Scientist: The target is a Streptosporangiales protein containing a PadR transcription regulator N-terminal domain: MAPIRMTTSTIKVLEVLMDADSGDDMSVYGLDVVRKSSLGTGTVYPILSRLERIGWIRSHWDDSDTPGARRKFYALTGEGRAGIKEAFAARPGLVARRFAT

The starting nanobody is: QVQLQESGGGLVQAGGSLRLSCTTSGFLDRFLYLSWFRQAPGEEREFVGRIAYLAGYTRYADSVKGRFTISRDNAKNTFYLQMNSLKTEDTAVYYCAALLMLNLAEYWGQGTQVTVSS

A model of the two together, with the target as the first chain:
């Protein structure tokens, strides 16, 4: 049983996290997830919190000397990569469909 | 069966522009990404850019950032790579690739040649 429902909003957040994981940076700031996913902060941060709670991502505080509140950045864990792959796995016997033009 | 077909390649002078198309057909589950890669003779295949299907976020390799843009047709089935300010270094076979959400299956087109002359 998947530890998190694969809602459209969750998948958008995962798209951003997986893209960051495939690049050189491997991590992404929370506000960048908001921007890149085209979701609101009230949607994104609860999803990030849930993903962290289940161990699929970890956060680290930015060690920048920028004044103001510290920012977190997030990265997929090994458990997260495996969990995403399992959650997206398909059952055999899918039915083919054609496009309507 | 999912199929990808690139088109729009050709010969273009340096500084010119070219738009590649990637047409998808067959059974369509939800995409995660549609990516563009390129490969010059004797070189490894190089990431060019990708678009996240649901979020619409795009990411580009540093070598093409600011010059190349990925977009999609709202009528669906077609994705574009707009290539501006082309350089001879951009000469390569360009491939589109789709990563499907279902089983994380990856599908590739056959590629289209882009040749940039000085």
């Amino acid at each position: 049983m998947a530890p998190i429902r694969m809602t459209t909003s969750t998948i958008k957040v995962l798209e951003v996290l997986m893209d960051a994981d495939s690049g050189d940076d491997m991590s992404v700031y929370g506000l960048d997830v908001v921007r890149k996913s085209s979701l609101g902060t009230g949607t994104v941060y609860p999803i990030l919190s849930r993903l962290e709670r289940i161990g699929w991502i970890r956060s680290h505080w930015d060690d920048s000397d920028t004044p103001g509140a510290r920012r977190k950045f997030y990265a997929l864990t090994g458990e997260g990569r495996a969990g995403i792959k399992e959650a997206f796995a398909a059952r055999p016997g899918l039915v083919a469909r054609r496009f309507a033009t | 069966q999912v199929q990808l077909q690139e088109s729009g390649g050709g010969l273009v002078q340096a500084g010119g522009s070219l738009r590649l198309s990637c047409t998808t057909s067959g059974f369509l589950d939800r995409f995660l990404y549609l990516s563009w890669f390129r490969q010059a003779p004797g070189e490894e295949r190089e990431f060019v850019g990708r678009i996240a299907y649901l979020a619409g976020y795009t990411r580009y390799a540093d070598s093409v950032k600011g010059r190349f843009t990925i977009s999609r047709d709202n009528a669906k089935n077609t994705f574009y790579l707009q290539m501006n300010s082309l350089k001879t270094e951009d000469t390569a076979v360009y491939y589109c690739a789709a990563l499907l959400m279902l089983n994380l299956a990856e599908y590739w087109g056959q590629g289209t040649q882009v040749t940039v002359s000085s």

Where do they meet?

Colleague: On a mostly helical surface. Numbering each chain sequentially, without an antibody scheme, the binder's CDR2 backbone hydrogen-bonds to target Glu15, while binder Arg50 and Arg59 form salt bridges with target Asp19. CDR1 and CDR3 both touch target Phe88. All structures and outcomes here are predicted rather than measured.

Scientist: What does L104W do in CDR3?

Colleague: The calculation disfavors it. Leu104 only grazes target Lys85 and Phe88, and the tryptophan variant has no reliable pose, perhaps for lack of room. The start remains the parent, our best design so far.

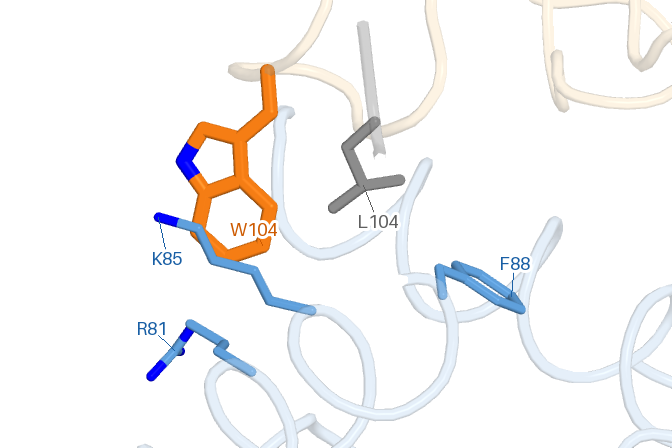
L104W overlaid on the parent's pose, with the old side chain gray, the new one orange, and target Arg81, Lys85 and Phe88 blue. Each close-up shows one of several predicted models, with close polar atoms joined by dashes; the text goes by what most predictions agree on, which may be fewer bonds.

Scientist: And Y53V in CDR2?

Colleague: The modelled interface improves, making this the parent. Valine keeps the backbone hydrogen bond to target Glu15. The pose shifts, bringing binder Phe27 against target Phe99 and binder Asp29 into a salt bridge with target Arg98, so the benefit may be indirect.

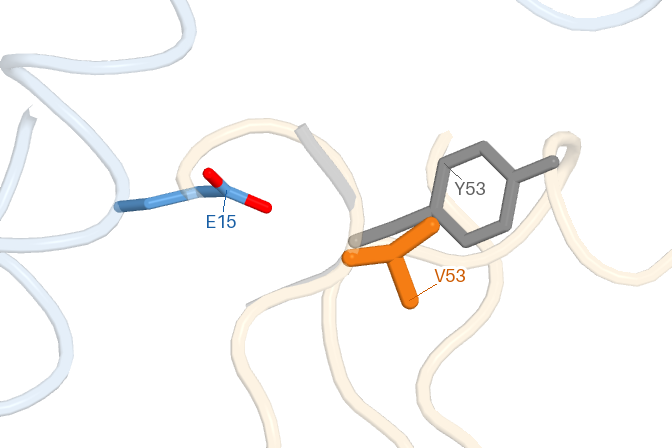
Y53V beside target Glu15.

Scientist: What about its neighbor, L54W?

Colleague: It is favored and carried forward. Leucine touches target Ile11 and Lys12; tryptophan covers Thr8, Ile11 and Glu15, keeping the backbone bond. Its broad ring plausibly outweighs losing the recent Phe27 and Asp29 contacts and binder Leu102's contact with target Val95.

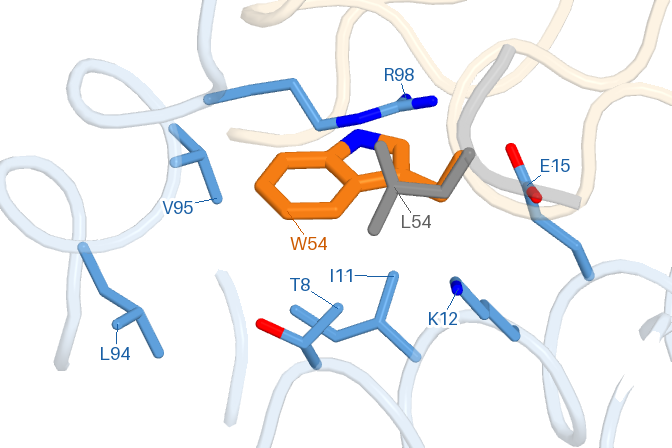
L54W with target Thr8, Ile11, Lys12 and Glu15.

Scientist: How does Y57E+L102Y fare, spanning CDR2 and CDR3?

Colleague: The modelled interface deteriorates sharply. In the parent, Tyr57 lies against target Val16, Asp19 and Lys36 and hydrogen-bonds to Asp19, while binder Leu102 meets target Pro92. The variant cannot be placed confidently. Glutamate may repel Asp19, but either replacement could be responsible.

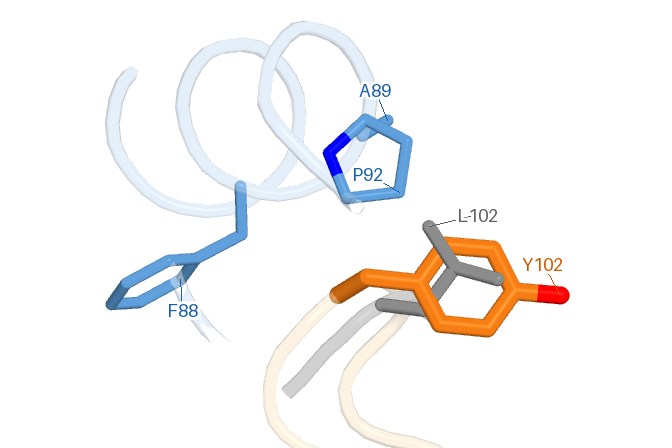
L102Y overlaid on the parent's pose near target Phe88, Ala89 and Pro92.

Scientist: And V53M+Y57L, both in CDR2?

Colleague: That pair is strongly disfavored. Methionine retains the backbone bond to target Glu15. Leucine still touches target Asp19 and Lys36 but loses Val16 and tyrosine's hydrogen bond. The pose moves, and binder Tyr33, Leu102 and Leu104 lose packing, though neither replacement can be singled out.

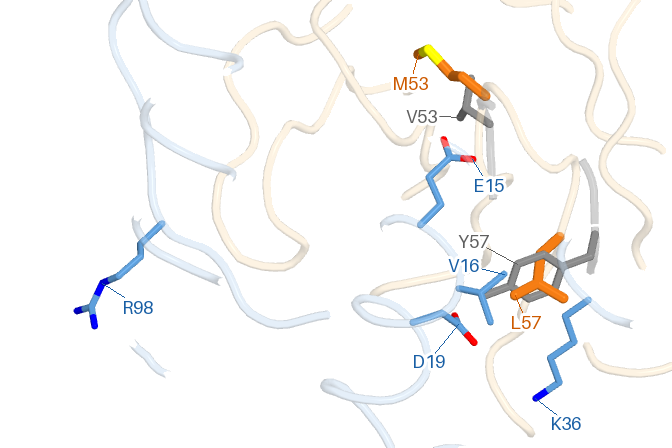
V53M+Y57L with target Glu15, Val16, Asp19 and Lys36.

Scientist: What happens with A52R in that loop?

Colleague: The calculation heavily disfavors it. Ala52 rests against target Glu15, yet arginine yields no dependable pose. A nearby opposite charge is apparently not enough.

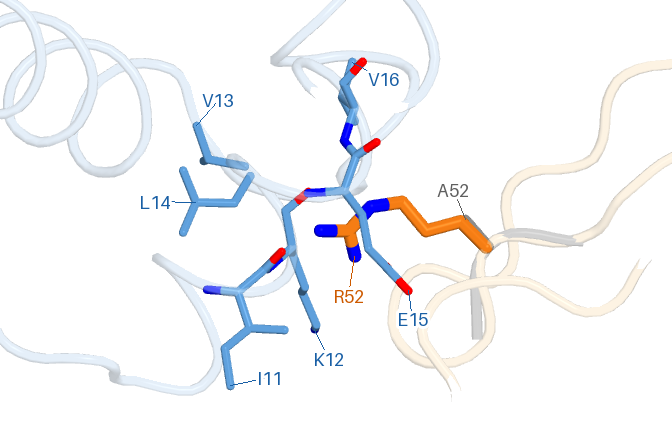
A52R overlaid on the parent's pose near target Lys12, Glu15 and Val16.

Scientist: What about R30D in CDR1?

Colleague: This improves the modelled interface and becomes the parent. Arg30 merely brushes target Val95, whereas aspartate forms a salt bridge with target Arg98, suggesting a better charge match. Binder Trp54 gains target Leu94, while binder Ala55 and Leu102 lose target Lys12 and Pro92, respectively.

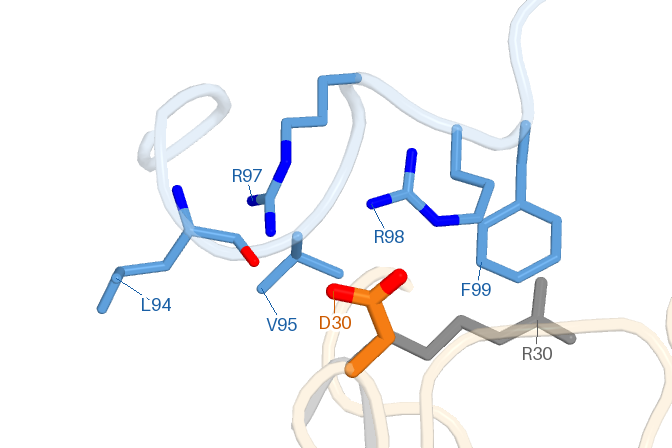
R30D with target Val95, Arg97 and Arg98.

Scientist: And M101K in CDR3?

Colleague: It is strongly disfavored. Methionine sits against target Phe88; with lysine, no convincing pose emerges. Burying a charge beside that ring is probably costly.

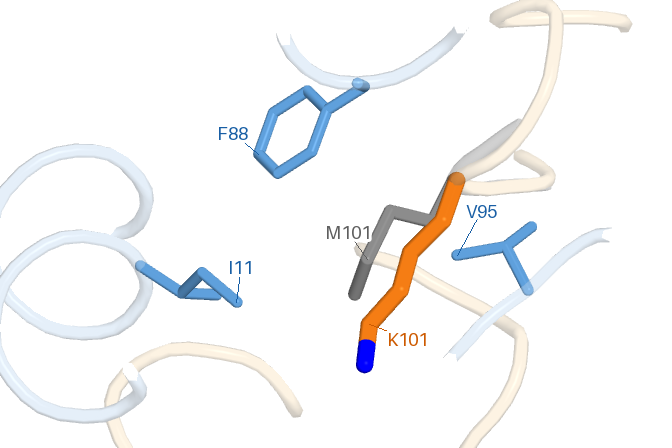
M101K overlaid on the parent's pose near target Ile11, Phe88 and Val95.

Scientist: What comes of Y57D+L100I?

Colleague: A large deterioration of the modelled interface. The parent has Tyr57 bonded to target Asp19 and CDR3's Leu100 against target Phe99, but the variant's placement is uncertain. Repulsion between the aspartates is plausible, although isoleucine's branching may also matter.

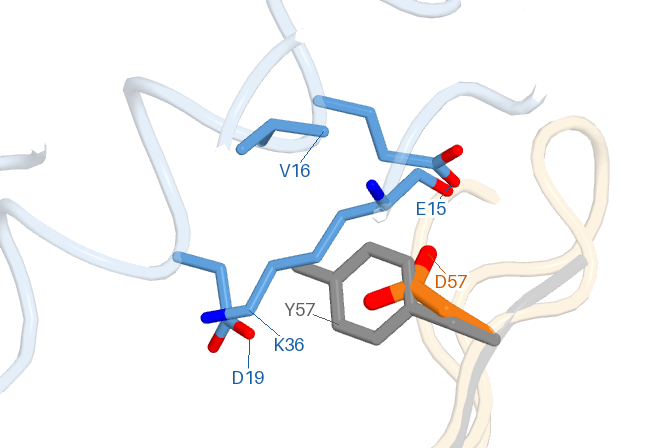
Y57D overlaid on the parent's pose near target Val16, Asp19 and Lys36.

Scientist: How about M101Y?

Colleague: The calculation is essentially indifferent, so methionine stays. Tyrosine keeps target Phe88 and adds Ile11 and Ala96, while binder Trp54 loses target Leu94. This position seems to tolerate an uncharged ring, without profiting from the added contacts.

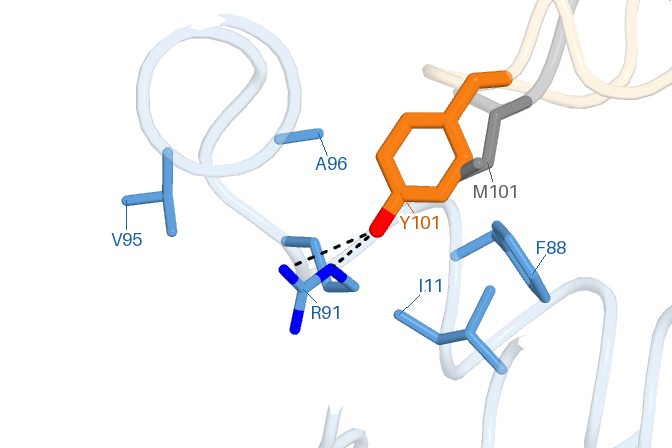
M101Y with target Ile11, Phe88 and Ala96.

Scientist: And Y57H alone?

Colleague: The modelled interface deteriorates greatly. Histidine keeps target Lys36 but loses Val16 and Asp19, hydrogen bond included, although binder Ala55 regains target Lys12. The smaller ring probably lacks tyrosine's reach.

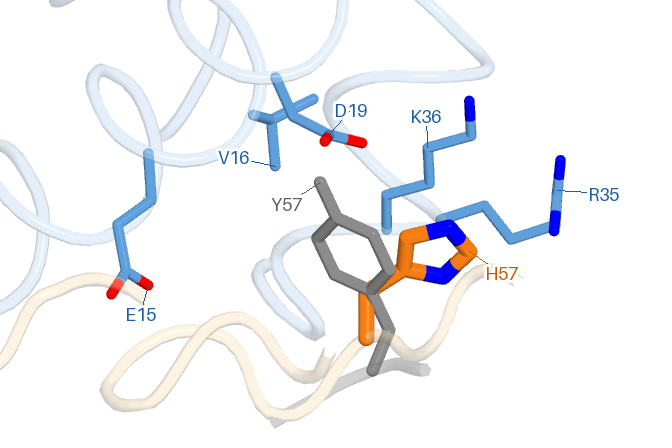
Y57H with target Val16, Asp19 and Lys36.

Scientist: What does Y57T give?

Colleague: A heavily disfavored variant, with no trustworthy pose. Threonine has a hydroxyl too, but is presumably too short to span target Val16, Asp19 and Lys36 as tyrosine does.

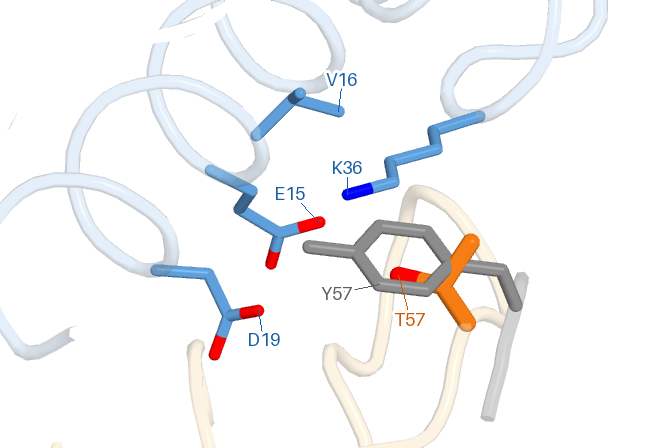
Y57T with target Glu15, Val16, Asp19 and Lys36.

Scientist: And A52N?

Colleague: The calculation strongly disfavors it. Alanine's contact with target Glu15 gives way to an uncertain pose, so the contacts do not reveal why.

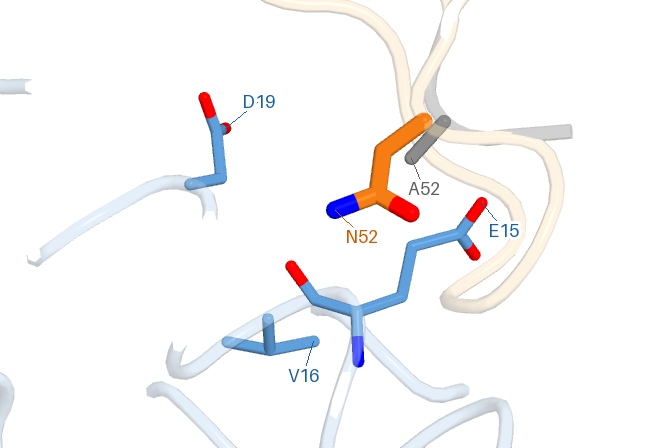
A52N overlaid on the parent's pose near target Glu15, Val16 and Asp19.

Scientist: How does F27W+A55R fare, across CDR1 and CDR2?

Colleague: The modelled interface deteriorates severely. Phe27 scarcely reaches target Arg98, while binder Ala55 bonds to target Glu15 through its backbone. The variant has no reliable placement. Arginine might crowd that backbone contact, but tryptophan's share is unknown.

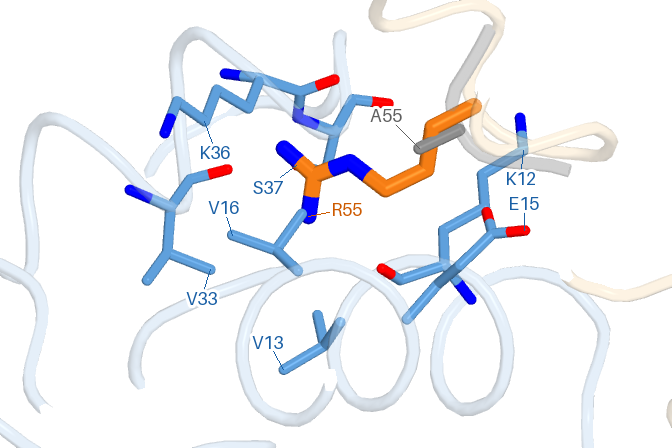
A55R overlaid on the parent's pose near target Lys12, Glu15, Lys36 and Ser37.

Scientist: What about A52Y+N103D, in CDR2 and CDR3?

Colleague: The pair is favored and becomes the parent. Where alanine touches only target Glu15, tyrosine also covers Val16 and Asp19 and hydrogen-bonds to Asp19. Binder residue 103 skims target Lys85 before and after. Target Arg97 gains packing from binder Phe27 and a salt bridge from Asp30, and binder Ala55 regains target Lys12. Binder Tyr33 loses its Glu15 packing and its bonds to the target backbone. Tyrosine looks the likelier contributor, but its effect is not isolated.

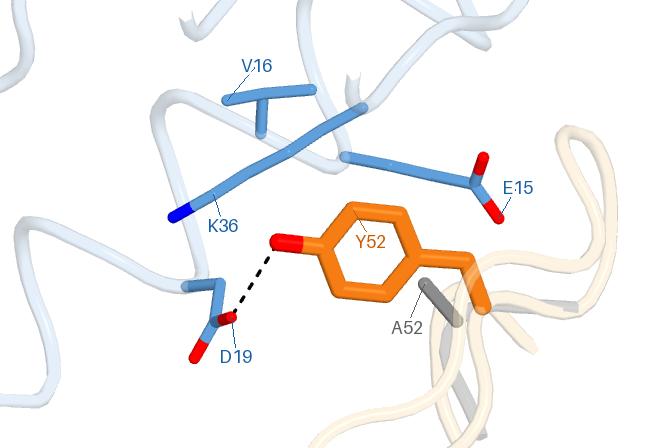
A52Y with target Glu15, Val16, Asp19 and Lys36.

Scientist: And L32R in CDR1?

Colleague: It is strongly disfavored. Leucine nestles against target Glu15, Met18 and Phe88, whereas arginine leaves the pose unresolved. The methionine and phenylalanine probably make poor surroundings for a charge.

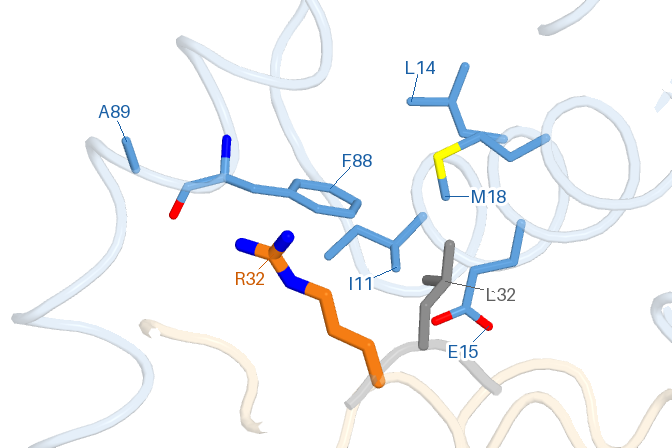
L32R overlaid on the parent's pose near target Glu15, Met18 and Phe88.

Scientist: Which design ranks highest overall?

Colleague: Y53V+L54W+R30D+A52Y+N103D, which has a confidently predicted interface and is strongly favored over the start: QVQLQESGGGLVQAGGSLRLSCTTSGFLDDFLYLSWFRQAPGEEREFVGRIYVWAGYTRYADSVKGRFTISRDNAKNTFYLQMNSLKTEDTAVYYCAALLMLDLAEYWGQGTQVTVSS

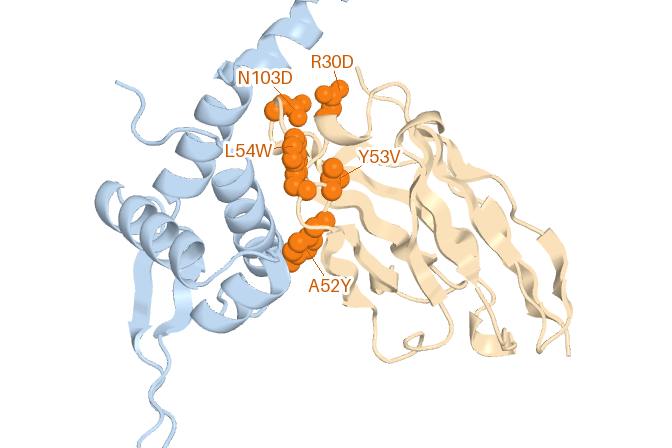
The final complex, with the target pale blue, the binder pale orange and side chains differing from the start as orange spheres.

Scientist: So what does this target want from a binder?

Colleague: The predictions favor a CDR2 that holds target Glu15 through the backbone of residues 53 to 55, with valine at 53 and tryptophan at 54, and surrounds target Asp19 with Arg50, Tyr52 and Arg59. They favor an acid at binder position 30, near target Arg97 and Arg98, and hydrophobic side chains at binder positions 32, 101 and 104 around target Phe88. Tyrosine is preferred at 57, although those comparisons precede Tyr52, alongside which it touches only target Lys36.

They argue against positive charge at binder positions 32 and 101, tryptophan at 104, histidine or threonine at 57, and arginine or asparagine at 52. Acids or leucine at 57 and arginine at 55 are also suspect, though seen only in paired replacements.